The target is a cupin from Chloroflexota, possibly a single domain of a larger protein.

Target sequence: MEETLPVVTEKPWGRELLLRRTDTYVVKILCVRAGCRLSLQYHEVKRETLLLGSGRALLEIHIGDQVIQHSLDEAVDVAPGTAHRVVALEDSEIVEVSTTELDDVVRLEDDYGREEDERPSRRRPLT

Starting minibinder sequence: SEEEEVRKKIDKVLEAAVKFDPGDDPDEFVEKYKDQVDWDKYFMMAFSVMLEKLKGKSREKIRLVLRLILKMLQ

Here is the predicted structure of the unmutated complex.
């Protein structure tokens, strides 16, 4: 289970660096290319805090029909169930500090067509 | 308690980090403080204290302190 750090995962918007993973927390760097945005997504149990390390980016928080934008120049907490999306205005490195549920992602909208693939719904009854 | 004692040490390190000048050597800062706290074990406390002390600070100061604390993780 221990990984050689940092672990780099390529993403359609850039790449993700896993810097530290312990039994209680995870630290990642999201390296997002200018003009790209991540999926609109929420987590069922994972809690995270996002804070910009370099560049310029914002976080959209979707509440009902409203979208509230937060600059990531200051830390933003994202509670489970909160629909959110990172938007990079410049090439950006965004620090994510979170609880340990790495696979806990439900994508609602994705510029890259991934929302069905990431939430395996074992149960979409056909009829 | 151990947790209170560690919190005090973390407060001290972060007070020094807020005063860190961009021209200072970050490796010297890390060497001075990395053994004073078990940063892996208490990272979440350290991160929380960092966020408290950085409220209202400039973007440049926030990024500098964040870099210093992340370097403590090795």
């Amino acid at each position: 289970m221990e990984e050689t750090l940092p672990v780099v995962t390529e993403k359609p918007w850039g790449r993700e660096l896993l810097l530290r993973r312990t039994d209680t927390y995870v630290v990642k760097i999201l390296c997002v290319r200018a003009g790209c945005r991540l999926s609109l997504q929420y987590h069922e149990v994972k809690r995270e805090t996002l804070l910009l390390g370099s560049g310029r980016a914002l976080l959209e928080i979707h509440i009902g029909d409203q979208v509230i934008q937060h600059s990531l120049d200051e830390a933003v907490d994202v509670a489970p169930g909160t629909a959110h999306r990172v938007v990079a205005l410049e090439d950006s490195e965004i620090v994510e500090v979170s609880t340990t549920e790495l696979d806990d992602v439900v994508r609602l909208e994705d510029d890259y067509g991934r929302e069905e693939d990431e939430r395996p719904s074992r149960r979409r009854p056909l009829t | 308690s151990e947790e209170e004692e560690v919190r005090k040490k973390i407060d001290k390190v972060l007070e020094a980090a807020v005063k860190f000048d961009p021209g200072d050597d970050p490796d010297e800062f890390v060497e001075k403080y990395k053994d004073q706290v078990d940063w892996d074990k208490y990272f979440m406390m350290a991160f929380s204290v960092m966020l408290e002390k950085l409220k209202g600070k400039s973007r440049e100061k926030i990024r500098l302190v964040l870099r210093l604390i992340l370097k403590m993780l090795q």

All structures and binding outcomes here are computed predictions, not measurements.

## Trial 1: positions 43 and 47

What happens to binding when the binder's Phe43 goes to Trp and Phe47 to Leu? It likely drops sharply, and no reliable bound structure emerges. In the parent sequence, the best design so far, both rings project from helix 3 onto the target's strands: Phe43 against Tyr25, Val27 and Val97, and Phe47 against Thr49 and Val97. Trp may crowd this surface, or Leu may cover too little of it.

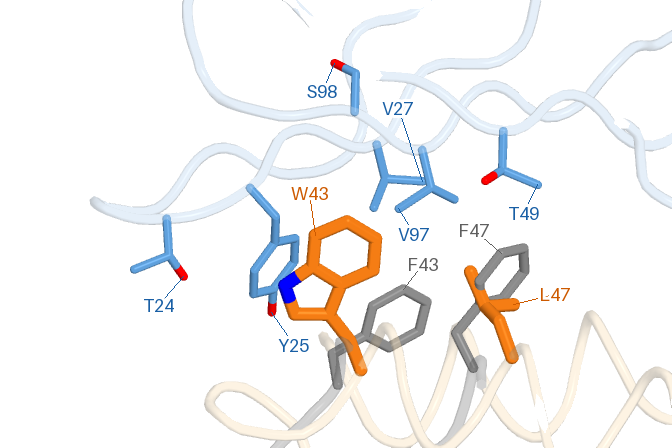
Phe43 to Trp and Phe47 to Leu near target Tyr25, Val27, Thr49 and Val97, with old side chains gray, new ones orange and target residues blue. The close-ups each come from a single predicted structure, whose polar contacts are dashed; the text follows the consensus of the predictions, so the two can differ.

## Trial 2: positions 47 and 62

Do Phe47 to Tyr and Ile62 to Trp strengthen binding? No, predicted binding gets much weaker. Tyr47 keeps the old contacts and hydrogen-bonds to target Thr49, while Trp62, on helix 4, reaches beyond target Leu51 to Glu74 and Ala75. However, the binder's Leu51 leaves target Ala75, and its Arg63 loses a salt bridge to target Asp73. The added bulk may displace more useful contacts than it creates.

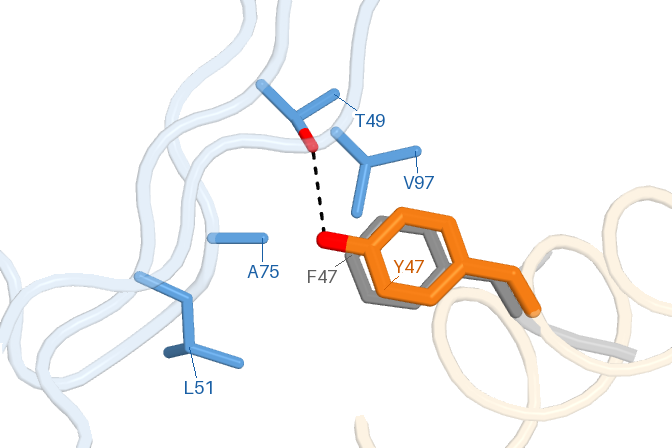
Phe47 to Tyr beside target Thr49, Leu51, Ala75 and Val97.

## Trial 3: positions 44 and 66

Is Met44 to Ala with Leu66 to Ile a neutral change? No, it is predicted to be very harmful, and the binder cannot be placed with confidence. Met44 lies against target Tyr25 and Val97, and Leu66 against target Leu51 and Val95. Ala offers less nonpolar surface and Ile branches closer to the backbone, so either could disturb the fit.

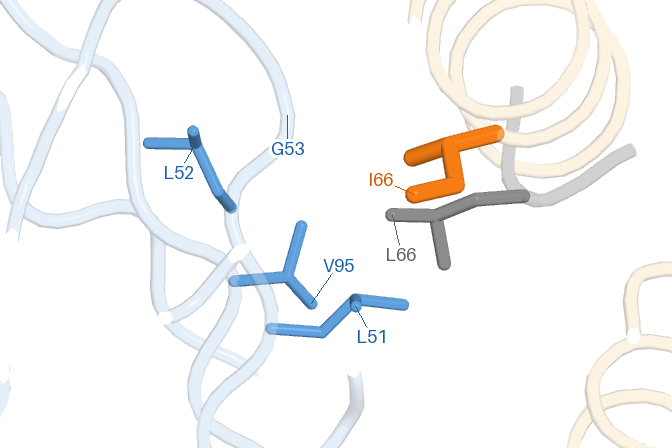
Leu66 to Ile near target Leu51, Leu52 and Val95.

## Trial 4: positions 40 and 47

Would skipping Asp40 to Met with Phe47 to Gln mean missing a better binder? No, predicted binding declines steeply, with no dependable complex. Asp40, in a binder loop, forms a salt bridge with target Arg20 and a backbone hydrogen bond to Tyr25. Met may be too long there, or polar Gln may be a poor substitute for the ring over target Val97.

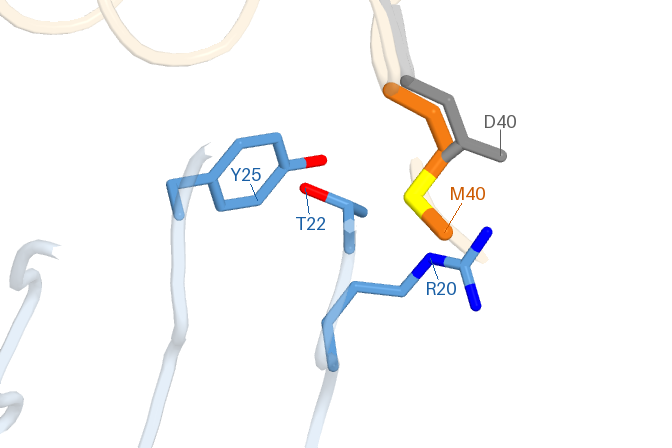
Asp40 to Met, overlaid on the parent's pose, near target Arg20, Thr22 and Tyr25.

## Trial 5: positions 66 and 70

How does binding respond to Leu66 to Ile and Leu70 to Tyr? It likely falls a long way. Ile66 keeps target Val95 but lets go of Leu51. Leu70 only grazes target Val27 and Val95, whereas Tyr70 rests on Leu19. Nearby, the binder's Arg59 and Arg63 lose some packing, suggesting that helix 4 sits less well.

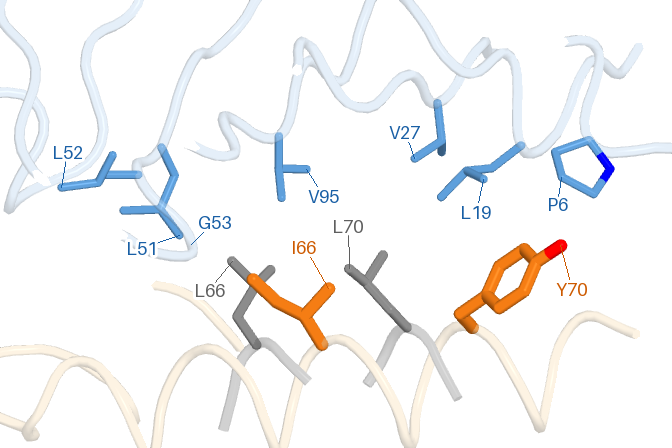
Leu66 to Ile and Leu70 to Tyr among target Leu19, Val27, Leu51 and Val95.

## Trial 6: positions 50 and 70

Do Met50 to Phe and Leu70 to Met tighten binding? No, it is expected to be far weaker. Both original residues make only glancing contact. Phe50 now packs against target Leu51 and Met70 against Val27, and the backbone of binder Leu73 gains a hydrogen bond to target Arg20. These contacts do not explain the decline.

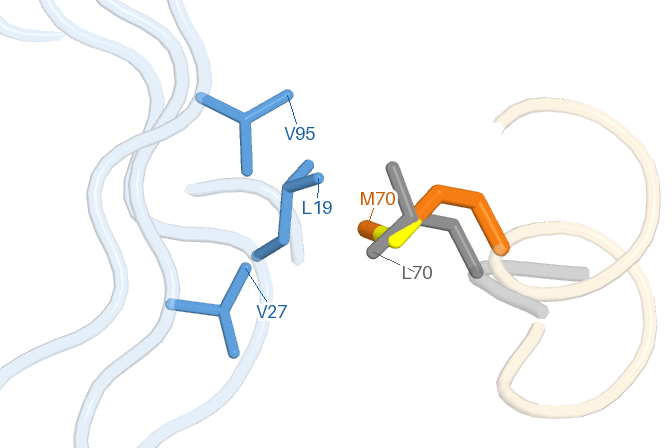
Leu70 to Met near target Leu19, Val27 and Val95.

## Trial 7: position 44

Is Met44 to Pro neutral for binding? No, it is predicted to be beneficial, and this variant becomes the parent sequence. Pro44 keeps target Tyr25 but gives up Val97, which the binder's Phe43 also leaves, while its Phe47 gains target Leu51. Proline is rigid and stacks well against aromatic rings, so it may help seat helix 3 on the target.

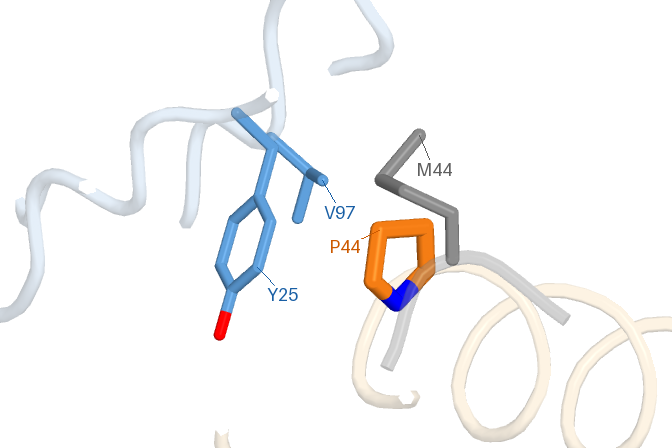
Met44 to Pro beside target Tyr25 and Val97.

## Trial 8: positions 40 and 73

Would passing over Asp40 to Val with Leu73 to Ile mean missing a better binder? Yes, predicted binding improves, and both mutations join Pro44 in the parent sequence. Val40 gives up the salt bridge but still lies against target Arg20 and keeps the backbone hydrogen bond to Tyr25. Leu73 has only light contact in the preceding design, whereas Ile73 packs against target Arg20 and Val27 and hydrogen-bonds to Arg20 through its backbone. Arginine's long carbon stem may suit these nonpolar neighbors, though neither mutation can be credited alone.

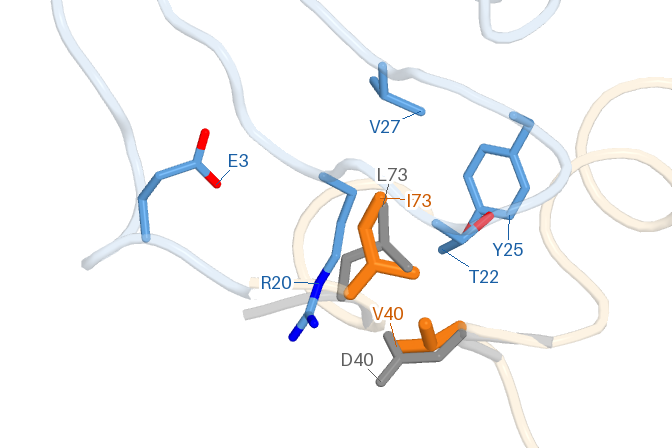
Asp40 to Val and Leu73 to Ile around target Arg20, Tyr25 and Val27.

## Trial 9: positions 40 and 43

What do Val40 to Leu and Phe43 to Val do to binding? It likely goes down greatly, leaving no trustworthy structure of the complex. Leu lengthens the side chain beside target Arg20, while Val removes the ring covering target Tyr25 and Val27. Crowding at one site or a gap at the other could be responsible.

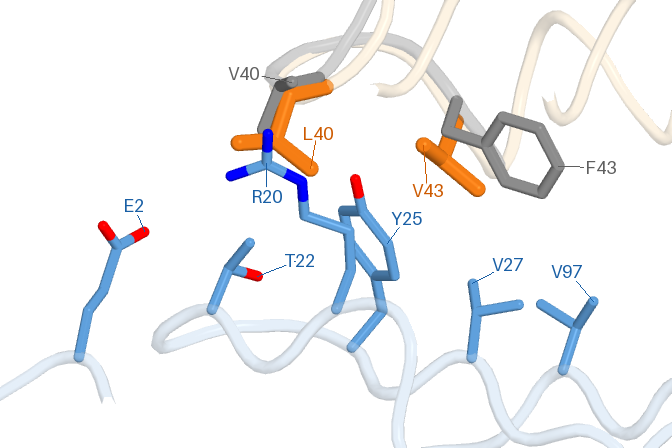
Val40 to Leu and Phe43 to Val, overlaid on the parent's pose, near target Arg20, Tyr25 and Val27.

## Trial 10: positions 43 and 50

Do Phe43 to Tyr and Met50 to Leu strengthen binding? No, predicted binding weakens greatly, and the binder's placement becomes uncertain. Met50 just brushes target Leu51, while Phe43 sits firmly on target Tyr25 and Val27. That makes the added hydroxyl the likelier problem, although this pair cannot establish it.

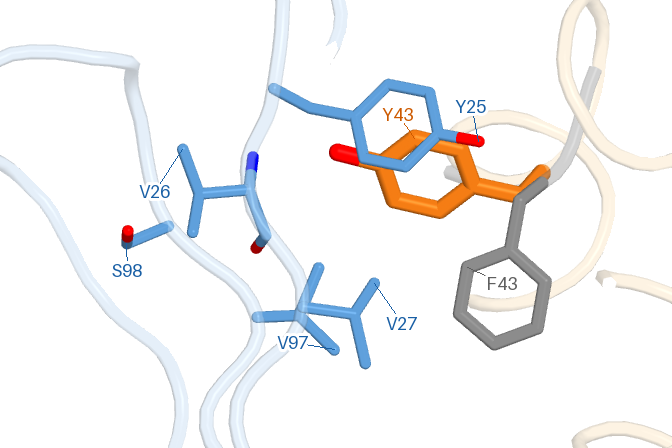
Phe43 to Tyr, overlaid on the parent's pose, near target Tyr25, Val27 and Val97.

## Trial 11: position 73

Does Ile73 to Glu leave binding unchanged? No, it is predicted to be highly detrimental, with no convincing bound arrangement. Glu might seem a natural partner for target Arg20, but Ile73 also covers target Val27. Putting a charge against that nonpolar surface probably costs more than a salt bridge could repay.

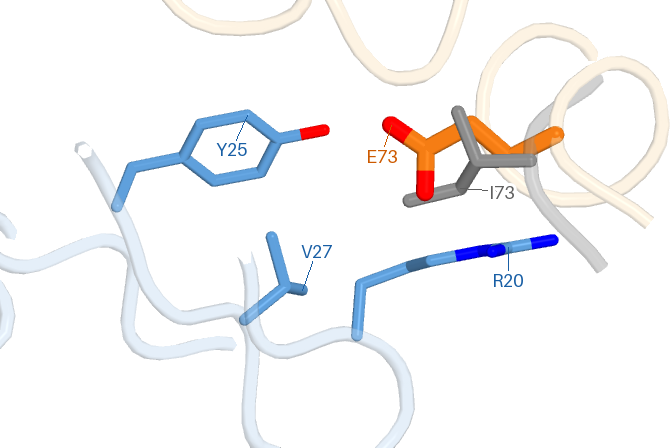
Ile73 to Glu, overlaid on the parent's pose, beside target Arg20, Tyr25 and Val27.

## Trial 12: position 59

Would leaving out Arg59 to Asp mean losing a better binder? No, expected binding falls steeply, and no reliable complex forms. Arg59, on helix 4, lies against target Asp73 and makes a salt bridge with it. Reversing the charge presumably turns that attraction into repulsion.

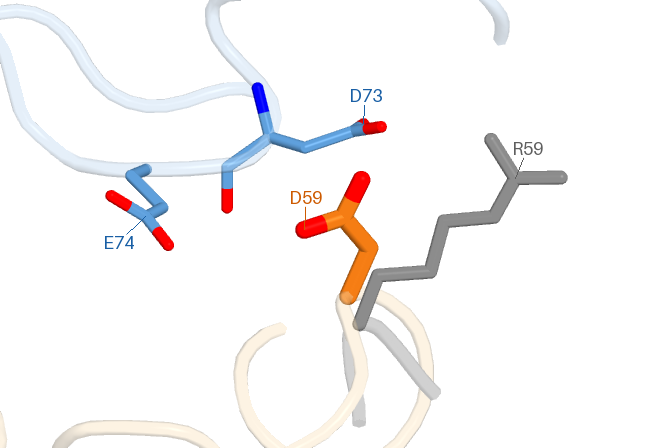
Arg59 to Asp, overlaid on the parent's pose, near target Asp73 and Glu74.

## Trial 13: positions 44 and 47

What happens to binding with Pro44 to Lys and Phe47 to His? It likely drops severely, and the bound position is left unresolved. Pro44 rests on target Tyr25, and Phe47 spans target Thr49, Leu51 and Val97. Both replacements are more polar, and either may be costly to bury on this largely hydrophobic face.

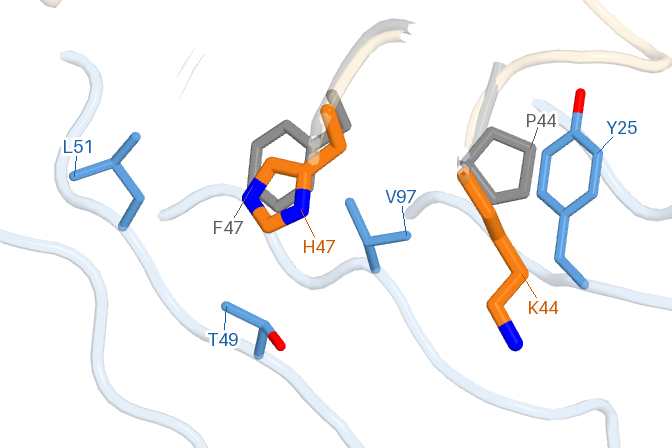
Pro44 to Lys and Phe47 to His, overlaid on the parent's pose, near target Tyr25, Thr49, Leu51 and Val97.

## Trial 14: position 66

Does Leu66 to Ser improve binding? No, predicted binding gets weaker. Leu66 reaches both target Leu51 and Val95, but small, polar Ser only skims Leu51. The binder's Phe47 also loses target Leu51, and its Arg63 loses target Leu52, suggesting that Leu66 supports the packing around it.

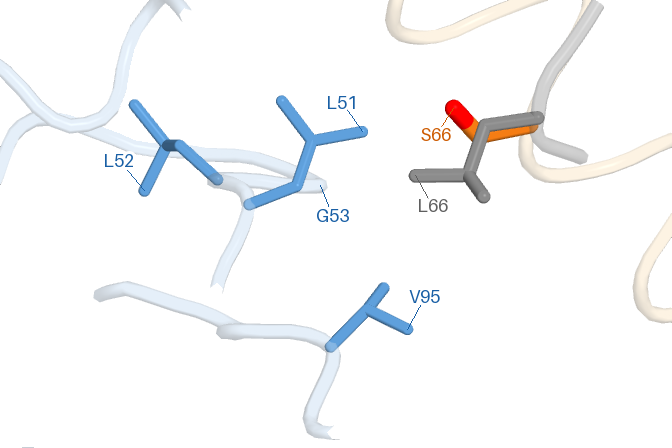
Leu66 to Ser near target Leu51, Leu52 and Val95.

## Trial 15: positions 70 and 74

Is Leu70 to Phe with Gln74 to Arg a neutral change? No, the predicted loss of binding is large. Leu70 now rests on target Val95, and Phe extends that contact to Val27 and Ile29. Arg74, like Gln, hardly reaches target Arg20. Binder Arg59 and Phe47 gain contacts, but Arg63 loses its packing on target Leu52 and Gly53 and its hydrogen bond to the Gly55 backbone. The larger ring may shift helix 4, though the added charge could also contribute.

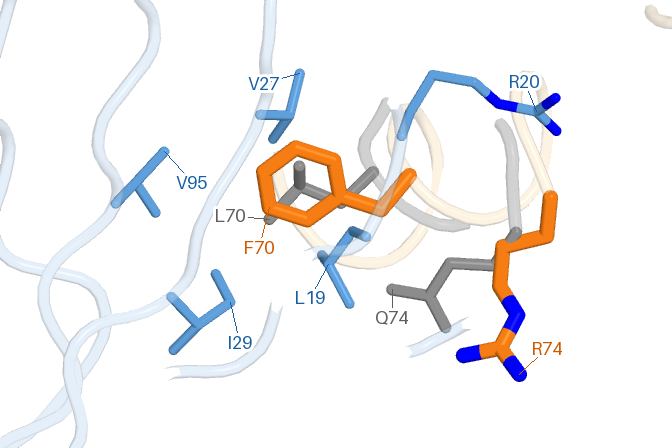
Leu70 to Phe and Gln74 to Arg near target Arg20, Val27, Ile29 and Val95.

## Trial 16: position 43

Would skipping Phe43 to Tyr on its own mean missing a better binder? No, predicted binding declines sharply, again without a dependable structure. The earlier Met50 mutation is therefore not needed for such a loss. Tyr differs by just a hydroxyl, which may lack room or a hydrogen-bonding partner where the ring meets target Tyr25 and Val27.

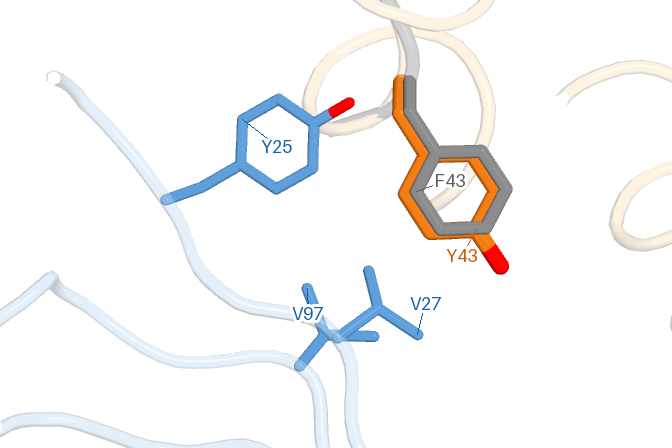
Phe43 to Tyr, overlaid on the parent's pose, beside target Tyr25, Val27 and Val97.

## Trial 17: position 74

What happens to binding in the Gln74 to Trp variant? It likely stays about the same, and the parent sequence is kept. Gln74, the binder's last residue, only brushes target Leu19 and Arg20. Trp spreads over target Pro6, Leu17, Leu19 and Ile29, and binder Ile73 gains Leu19 too. The contacts leave it unclear why this extra packing brings no benefit.

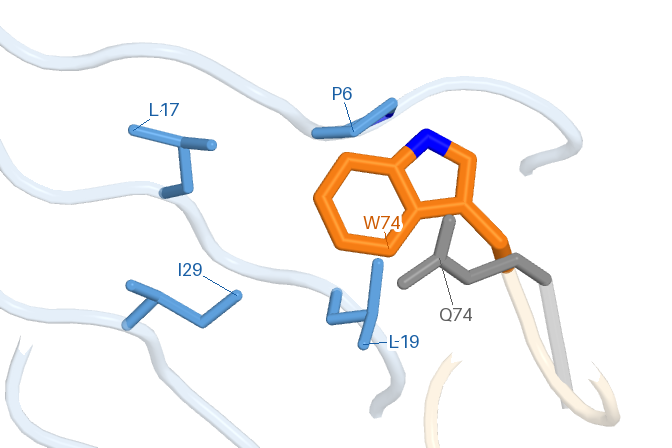
Gln74 to Trp among target Pro6, Leu17, Leu19 and Ile29.

## Trial 18: position 43

Does Phe43 to Met strengthen binding? No, it is predicted to weaken. Met43 keeps target Tyr25 but loses Val27. A flexible nonpolar chain appears to replace only part of the surface that the flat ring supplies.

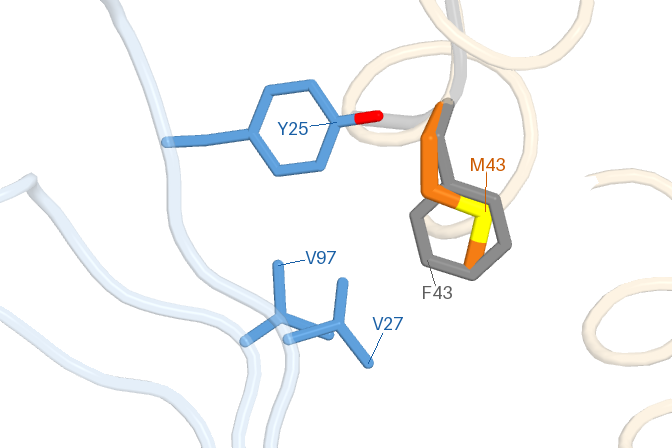
Phe43 to Met near target Tyr25, Val27 and Val97.

## What the target wants

The best design is the one from trial 8, carrying Asp40 to Val, Met44 to Pro and Leu73 to Ile. Its interface is modelled with confidence, and it is predicted to bind far better than the starting design.

Final sequence: SEEEEVRKKIDKVLEAAVKFDPGDDPDEFVEKYKDQVDWVKYFPMAFSVMLEKLKGKSREKIRLVLRLILKMIQ

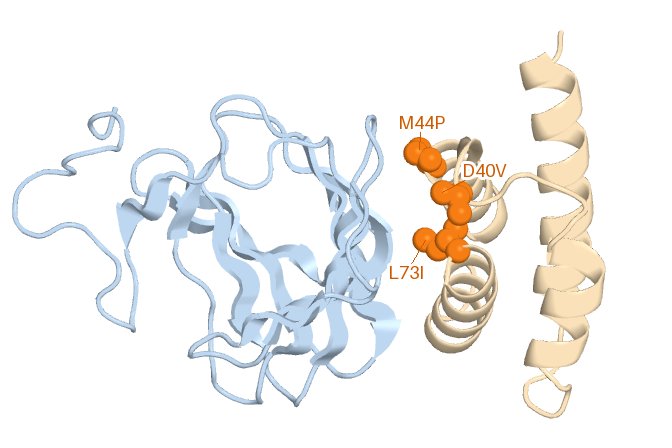
The whole final complex, with the target pale blue, the binder pale orange and the side chains that differ from the start as orange spheres.

The predictions favor a closely fitted nonpolar surface over the target's strands. On binder helix 3, that means Phe43 against target Tyr25 and Val27, Pro44 against Tyr25, and Phe47 across Thr49, Leu51 and Val97, with the binder's Leu51 on target Ala75. On helix 4, Ile62, Leu66 and Leu70 cover target Leu51 and Val95. Single mutations support Phe43, Pro44 and Leu66 directly, while positions 47, 62 and 70 are changed only in pairs.

Charge is favored on one side, where binder Arg59 and Arg63 form salt bridges with target Asp73, and Arg63 also hydrogen-bonds to the Gly55 backbone. Around target Arg20, the preferred combination is nonpolar and branched: Val40 and Ile73, with their backbones supplying the hydrogen bonds.

The predictions argue against acidic residues at binder positions 59 and 73, Tyr or Met at 43, and a small polar residue at 66. They also give little reason to add bulk for contact alone: variants with larger rings at 50, 62 or 70 all fare much worse, albeit alongside another mutation, and Trp at 74 brings no clear gain.